The starting design is a 69-residue minibinder that lays two helices, joined by an aspartate-rich loop, against a cell wall hydrolase from Thermodesulforhabdus norvegica. All structures and binding effects described here are predictions from computer-built interfaces, not measurements.

Target sequence: MGFAIRDWYVSEDARYMAATIYGEARGESLEGQVAVAFVIRNRSATRNMTPREVVLQPFQFSCWNPYDPNRPICEQVVDRWDEMFRRLRGVRQCWWVAVGVMAGLLCDPTNGATHYLTKRLYFSELCPDWAHRLTERAHIGKHIFLGEA

Starting binder sequence: MISRAERLKLISQLIEQLQALYGFIDIITSDDDDDDDDDDDAENKRFLISLLRNQAKKIEEAIQQLRSQ

Backbone model:
């Protein structure tokens, strides 16, 4: 019996997760993209929210912020799904990651992280206070992944 | 402690997950990447498949252990 690919293709949650990974991490390694996807999934689980609701929370994922340079492409991915999925290998890869995470087919490399920020920002004088109040759970690619103790 | 019925149910659930993993691997493998030789994209695809194959191996081992009880 084949994988239920058509059910996942029409999933709005998988689409929004894929768009968010694309906007946040399309230039990262695959492991970095998987890690971002797991942050979304871990928040979804701890906050009893769908992945779509998680990524659209105001100011939680910068690619959805007003005037963010990546906002237009994230909107195009979700609004013109069939075209963007066909045209952009990066979107298809982010969707494979999203489905792998949501279907429970991948292991969480972040050890349950719910937050992340760049290593550059984390080790700078501009590191936000909330990052210091959380526990380091993984270092993956250009990012540090954090969670509650 | 786990009854025979509970053990058989667990094995059935693991087999379903394993079938999903192999089906998903097949879909990813068959995707036609007719862009040129971007080594980073090809490496990412191979790494994703390797993660899925590793998960499948763990599930196969879990099934074998449950069947040996």
């Amino acid at each position: 019996m084949g994988f239920a690919i058509r059910d996942w293709y029409v999933s709005e949650d998988a689409r929004y997760m894929a768009a968010t990974i694309y906007g946040e991490a399309r230039g990262e390694s695959l492991e970095g993209q998987v890690a971002v996807a797991f942050v979304i999934r871990n928040r979804s689980a701890t906050r009893n929210m769908t992945p779509r609701e998680v990524v659209l929370q105001p100011f939680q994922f910068s690619c959805w912020n007003p005037y963010d340079p990546n906002r237009p492409i994230c909107e195009q991915v979700v609004d013109r799904w069939d075209e963007m999925f066909r045209r952009l290998r990066g979107v298809r890869q982010c969707w494979w990651v999203a489905v792998g995470v949501m279907a429970g087919l991948l292991c969480d490399p972040t050890n349950g992280a719910t937050h992340y920020l760049t290593k550059r920002l984390y080790f700078s004088e501009l590191c936000p206070d909330w990052a210091h109040r959380l526990t380091e759970r993984a270092h993956i690619g250009k990012h540090i992944f954090l969670g509650e103790a | 402690m786990i009854s025979r019925a509970e053990r058989l149910k667990l094995i059935s659930q693991l087999i379903e997950q394993l079938q999903a993993l192999y089906g998903f691997i097949d879909i990813i493998t068959s995707d036609d990447d007719d862009d040129d030789d971007d080594d980073d994209d090809a490496e990412n695809k191979r790494f994703l498949i390797s993660l899925l194959r590793n998960q499948a191996k763990k599930i196969e081992e879990a099934i074998q252990q449950l069947r040996s009880q």

The binder's first helix covers target Phe3, Ile5, Trp96, Val99 and Leu105, and its second covers target Leu30, Trp96, Leu105 and Leu106. Beside this hydrophobic surface, aspartates in and just after the binder's loop pair with target Arg89 and Arg92. Each variant is compared with the parent sequence, meaning the best design so far.

The first variant, D38N, removes the charge from a binder loop residue with no steady target contact. It is predicted to be neutral, and the parent stays. Asn38 finds no partner either. The salt bridges from binder Asp35 and Asp41 to target Arg89 disappear, which suggests that those pairings contribute little.

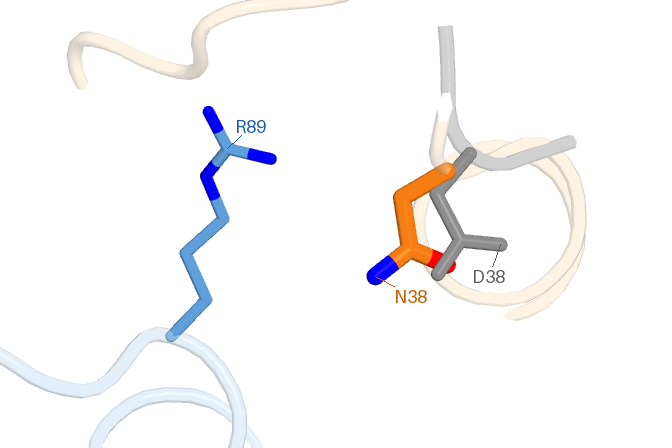
D38N near target Arg89, with the old side chain gray, the new one orange and the target blue. Each close-up shows one of several predicted models, with close polar atoms joined by dashes; the text goes by what most predictions agree on, which may be fewer bonds.

N44H replaces an asparagine in the binder's second helix that hydrogen-bonds to the backbone of target Leu30 and lies against Leu30 and Gln93. This variant ranks about level with the parent and is not kept. His44 rests on target Ser29 and Leu30 without the hydrogen bond, so that bond appears dispensable.

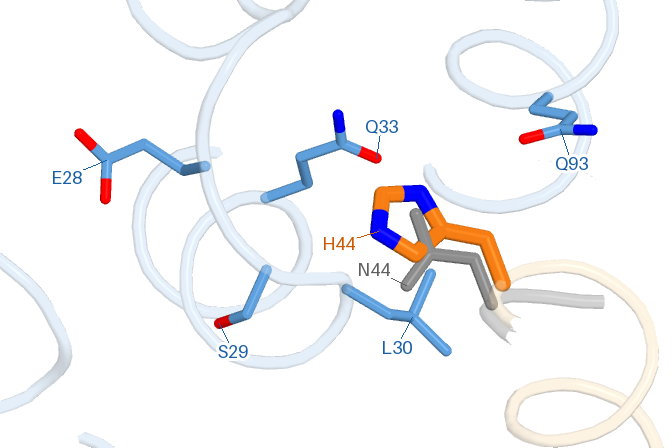
N44H with target Ser29, Leu30 and Gln93.

D38E/L51E/L52M combines a change at the contact-free loop position with two in the second helix, where binder Leu51 touches target Leu106 and Leu52 touches both Leu105 and Leu106. The prediction is strongly deleterious, with no reliable binding pose. Placing a glutamate's charge against a leucine is a plausible cause, though the three substitutions are not separated.

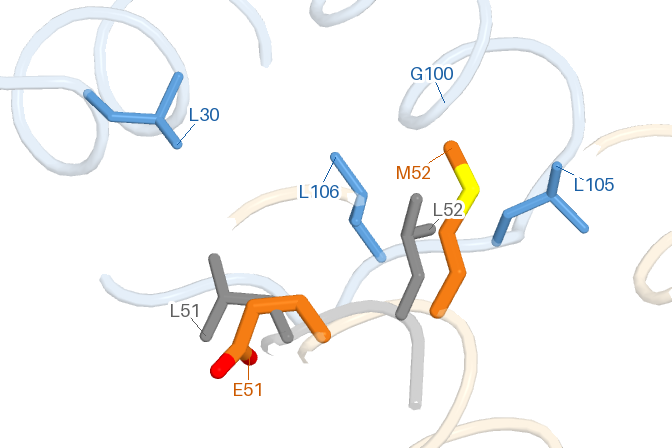
L51E and L52M with target Leu30, Leu105 and Leu106.

Binder Leu48 sits among target Leu30, Trp96 and Leu106, and L48Q gives it a polar side chain of similar size. The variant ranks far worse and cannot be placed with confidence. An amide here would probably lose its water without gaining hydrogen-bond partners.

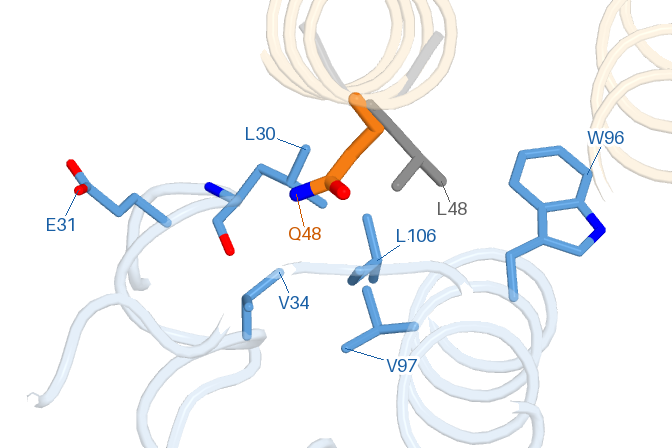
L48Q overlaid on the parent's pose, with target Leu30, Trp96 and Leu106.

I28L swaps the first-helix isoleucine that leans on target Trp96 for its isomer. Conservative as it is, the substitution is predicted to be strongly deleterious, leaving no dependable pose. Since hydrophobicity hardly changes, shape is the likely issue: isoleucine branches closer to the backbone and may fit the tryptophan ring in a way leucine cannot.

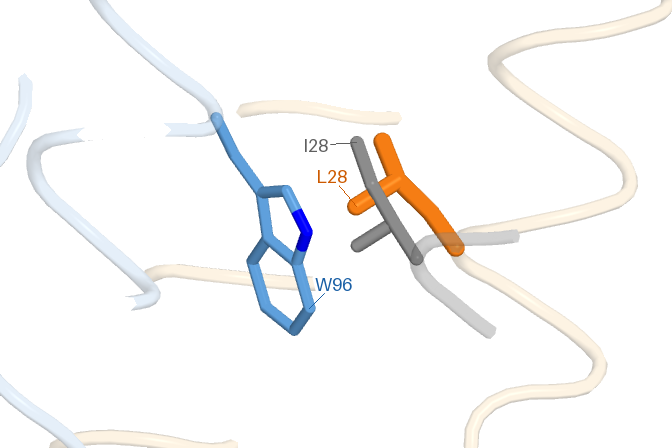
I28L beside target Trp96.

I27W/I28T/Q55N alters binder Ile27, which touches target Phe3 and Ile5, Ile28 on target Trp96, and Gln55 on target Cys107. It ranks far below the parent, and its placement is uncertain. Threonine keeps the branching at position 28 but is smaller and more polar, which may be enough to explain this, although the bulky tryptophan or the shorter amide could contribute.

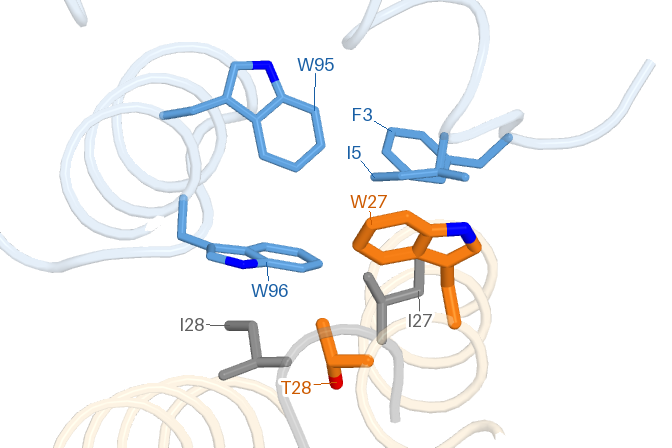
I27W and I28T with target Phe3, Ile5, Trp95 and Trp96.

N44D turns the binder asparagine beside target Leu30 and Gln93 into an acid of nearly the same shape. This is predicted to be beneficial, and the variant becomes the parent sequence. Asp44 still lies against both residues, and its hydrogen bond now goes to Gln93 instead of the Leu30 backbone. Binder Asp41 also gains a backbone hydrogen bond with target Arg89, while Asp35 loses its salt bridge there. A carboxylate is a strong acceptor, which may suit the glutamine's amide.

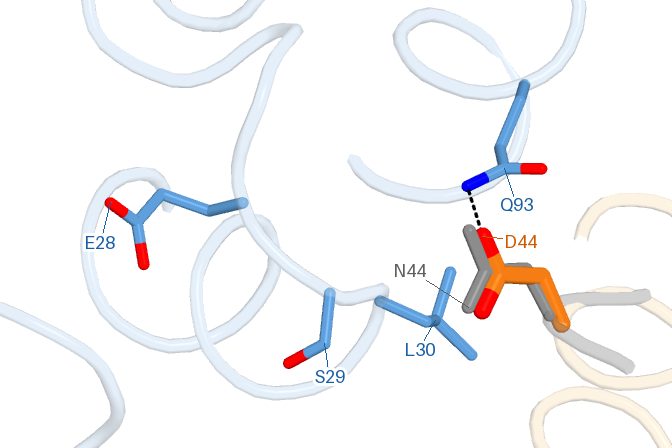
N44D with target Ser29, Leu30 and Gln93.

Q55R lengthens the binder glutamine that touches target Cys107 and adds a positive charge. The ranking hardly moves, so Gln55 stays. Arg55 keeps the Cys107 contact and hydrogen-bonds to the backbone of target Gly104. At the rim of the interface, such a bond may only replace one with water.

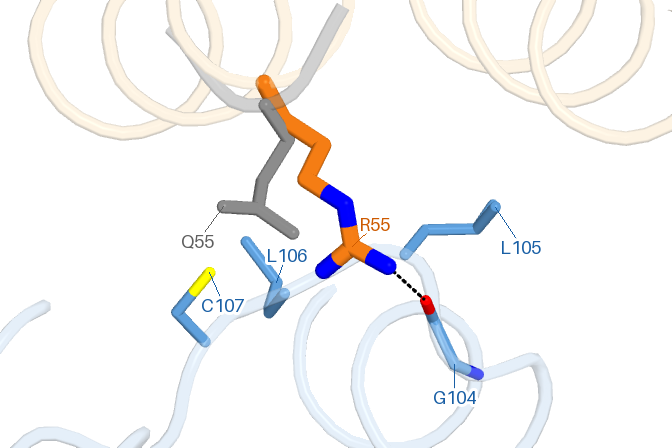
Q55R with target Gly104, Leu105, Leu106 and Cys107.

K9Q changes a first-helix lysine that has no lasting contact with the target. Its predicted effect is neutral, and it is not adopted. Gln9 likewise stays clear of the interface. Here and in the preceding variant, binder Asp44 regains the bond to the target Leu30 backbone, so that contact seems to fluctuate between models.

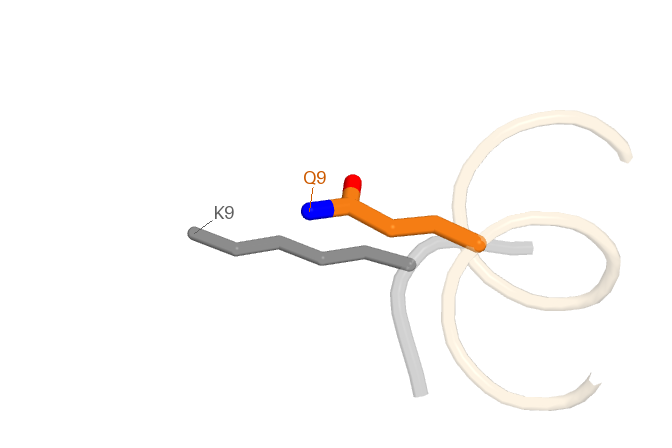
K9Q, with no target residue close enough to be drawn.

In L21M/D41E/K45W, the binder residues replaced are Leu21 on target Leu105, Asp41 with its contact and backbone hydrogen bond to target Arg89, and Lys45 on target Trp96. The combination ranks far worse and yields no trustworthy pose. A rigid indole may crowd Trp96 where the flexible lysine fitted, but either of the other substitutions could be responsible.

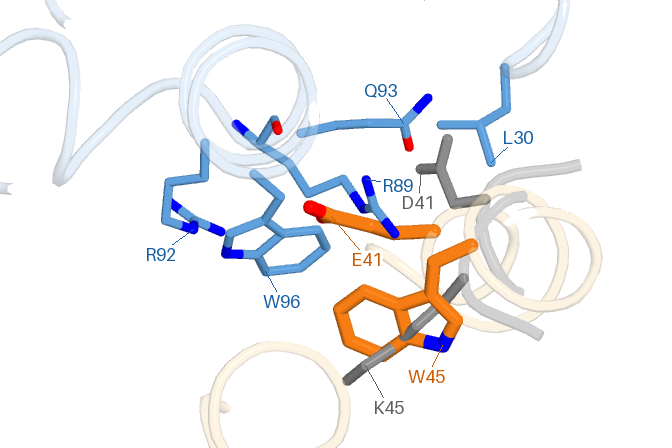
D41E and K45W overlaid on the parent's pose, with target Arg89, Arg92, Gln93 and Trp96.

Binder Phe24 lies at the center of the hydrophobic patch, touching target Phe3, Trp96, Val99, Gly100 and Leu105. F24Y adds a hydroxyl to its ring. A large deleterious effect is predicted, and the model no longer settles on a pose. The pocket probably offers neither room nor a partner for a polar tip.

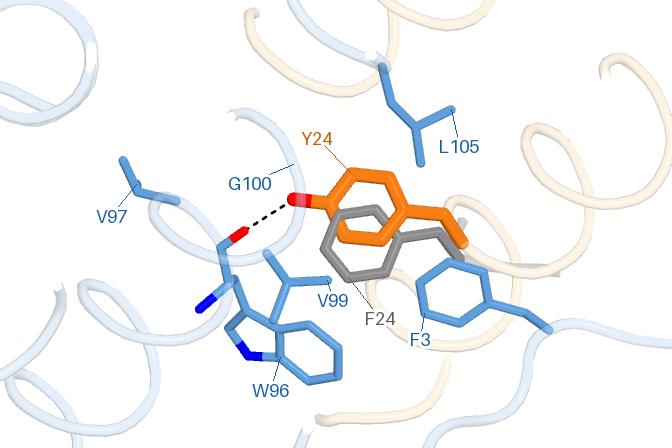
F24Y with target Phe3, Trp96, Val99, Gly100 and Leu105.

D31F/D33Q/K58F replaces two binder aspartates that form salt bridges with target Arg92, of which Asp31 also touches Trp96, along with a lysine that grazes target Cys107. This variant falls far in the ranking and has no convincing bound arrangement. Losing both acidic partners of Arg92 may matter, as may either new aromatic ring.

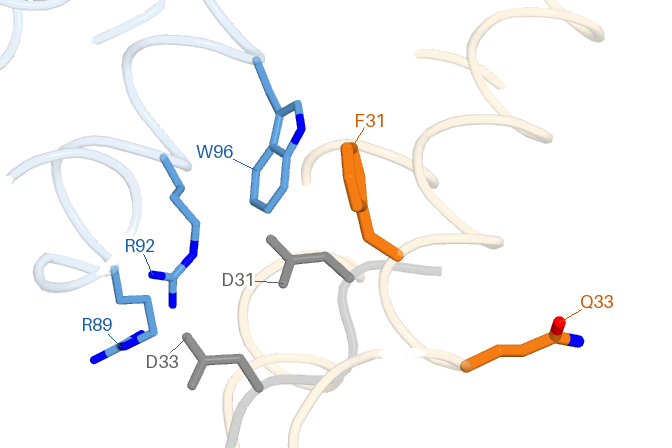
D31F and D33Q with target Arg89, Arg92 and Trp96.

A20S/F24M/K58Q changes binder Ala20 on target Phe3, the central Phe24, and Lys58 at the edge near target Cys107. The set is predicted to be strongly deleterious, again without a reliable pose. Serine adds polarity against an aromatic ring and methionine reshapes the core, but this variant alone cannot show which change matters.

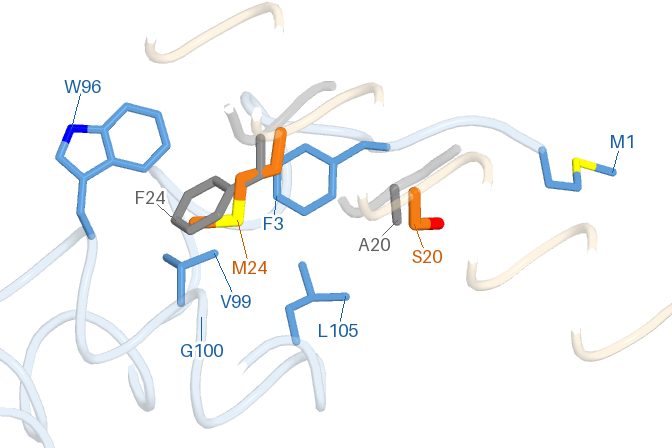
A20S and F24M with target Met1, Phe3, Trp96 and Leu105.

F24M is next made by itself, in the pocket bounded by target Phe3, Trp96, Val99, Gly100 and Leu105. It is predicted to be neutral, and the parent keeps Phe24. Met24 reaches all of these except Gly100, so a long nonpolar chain can apparently stand in for the ring. The preceding loss therefore points to A20S, K58Q or the combination.

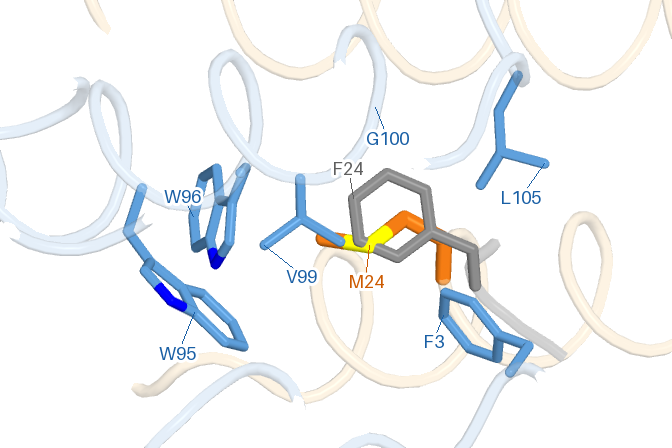
F24M with target Phe3, Trp96, Val99 and Leu105.

F24V puts a short, branched hydrophobe into the same pocket. It ranks much worse, with no well-defined pose. Valine probably cannot span the distance that phenylalanine and methionine cover, and it is also less favorable in a helix.

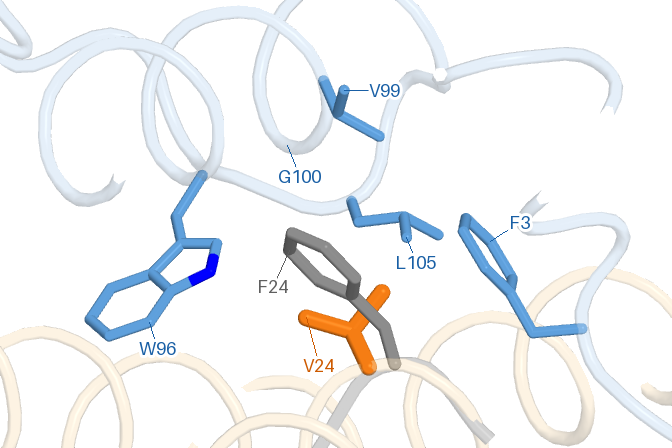
F24V overlaid on the parent's pose, with target Phe3, Trp96, Val99 and Leu105.

D31I exchanges the binder aspartate that pairs with target Arg92 and touches Trp96 for a hydrophobic residue. The predicted effect is large and deleterious, and the binder's position becomes uncertain. Isoleucine cannot form the salt bridge, and its nonpolar bulk may also sit poorly next to the arginine or disturb the loop.

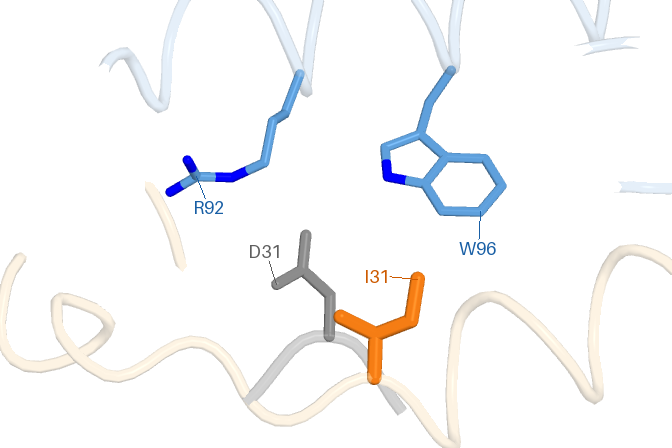
D31I with target Arg92 and Trp96.

Q17L/I27Y/D34E changes binder Gln17, which in this parent only brushes target Leu105, Ile27 on target Phe3 and Ile5, and Asp34, a loop residue without a steady partner. The variant ranks better, and all three substitutions pass into the parent sequence. Tyr27 gives up target Phe3, keeps Ile5 and reaches Trp95, while binder Phe24 gains contact with Ile5. Leu17 only skims target Gly104 and Leu105, and Glu34 remains free. The new aromatic contact is an appealing explanation, but no variant isolates it.

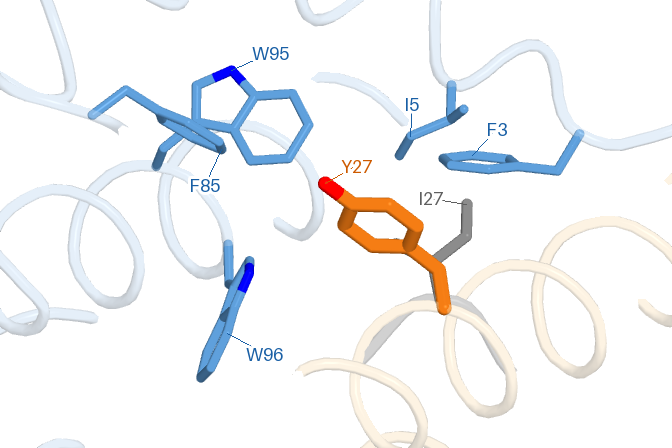
I27Y with target Phe3, Ile5, Trp95 and Trp96.

Q55R is tried on this new parent, where binder Gln55 makes only faint contact with target Leu105, Leu106 and Cys107. Once more it is predicted to be neutral and is left out. Arg55 touches Cys107 and hydrogen-bonds to the backbones of target Gly104 and Leu105, reinforcing the impression that exposed bonds at this edge add little.

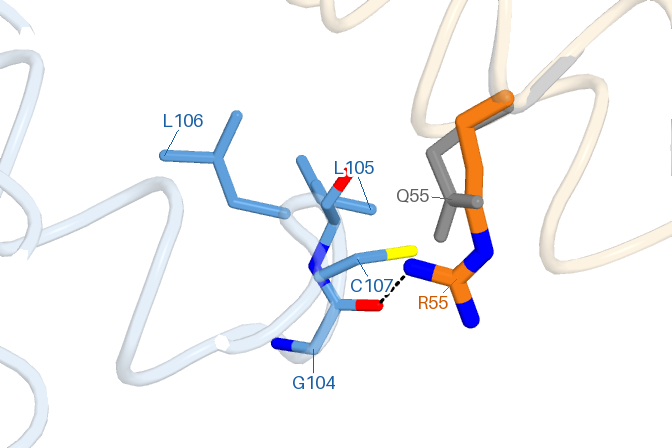
Q55R with target Gly104, Leu105, Leu106 and Cys107.

L21I/D31T/Q69A replaces binder Leu21 on target Leu105, Asp31 at target Arg92 and Trp96, and the contact-free terminal glutamine. It ranks about the same as the parent, which is retained. Ile21 holds the Leu105 contact, Ala69 touches nothing, and Thr31 just grazes Trp96 with no salt bridge. That bridge is thus dispensable in this background, suggesting that the trouble with isoleucine at position 31 lies at least partly in its size or lack of polarity.

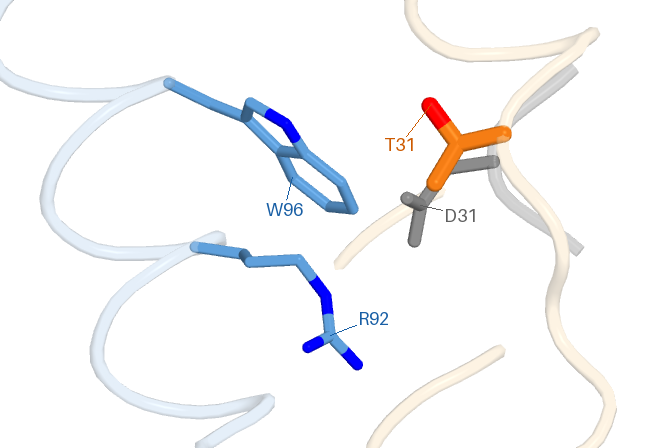
D31T with target Arg92 and Trp96.

The best design overall carries Q17L/I27Y/D34E/N44D. It ranks better than the start, and its interface is predicted with confidence.

Final binder sequence: MISRAERLKLISQLIELLQALYGFIDYITSDDDEDDDDDDDAEDKRFLISLLRNQAKKIEEAIQQLRSQ

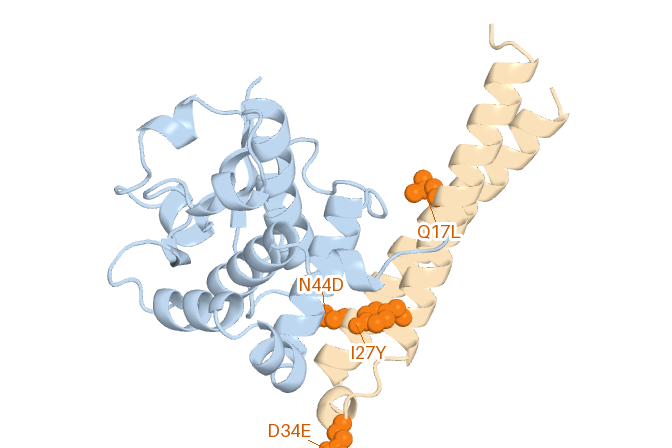
The whole final complex, with the target pale blue, the binder pale orange and the side chains that differ from the start as orange spheres.

The predictions favor a closely fitted nonpolar core over target Phe3, Leu30, Trp96, Val99, Leu105 and Leu106. Binder position 24 needs a large hydrophobe without a polar tip: phenylalanine or methionine serves, whereas tyrosine and valine are strongly disfavored. Position 28 prefers isoleucine even to leucine, and position 48 favors leucine over polar glutamine. Position 21 accepts leucine or isoleucine. Ala20, Lys45, Leu51 and Leu52 are sensible to keep, though the evidence comes only from combined substitutions.

Around that core, the models favor aspartate at binder position 44, facing target Gln93, and tyrosine at 27, against target Ile5 and Trp95, the latter supported only together with Leu17 and Glu34. Position 31 suits a small polar residue such as aspartate or threonine, and larger hydrophobes there are best avoided. The acidic loop complements target Arg89 and Arg92, although individual salt bridges come and go with little predicted effect. Extra hydrogen bonds from position 55 bring no clear gain, nor do the changes tried alone at positions 9 and 38, so the priority is preserving the shape and nonpolar character of the core.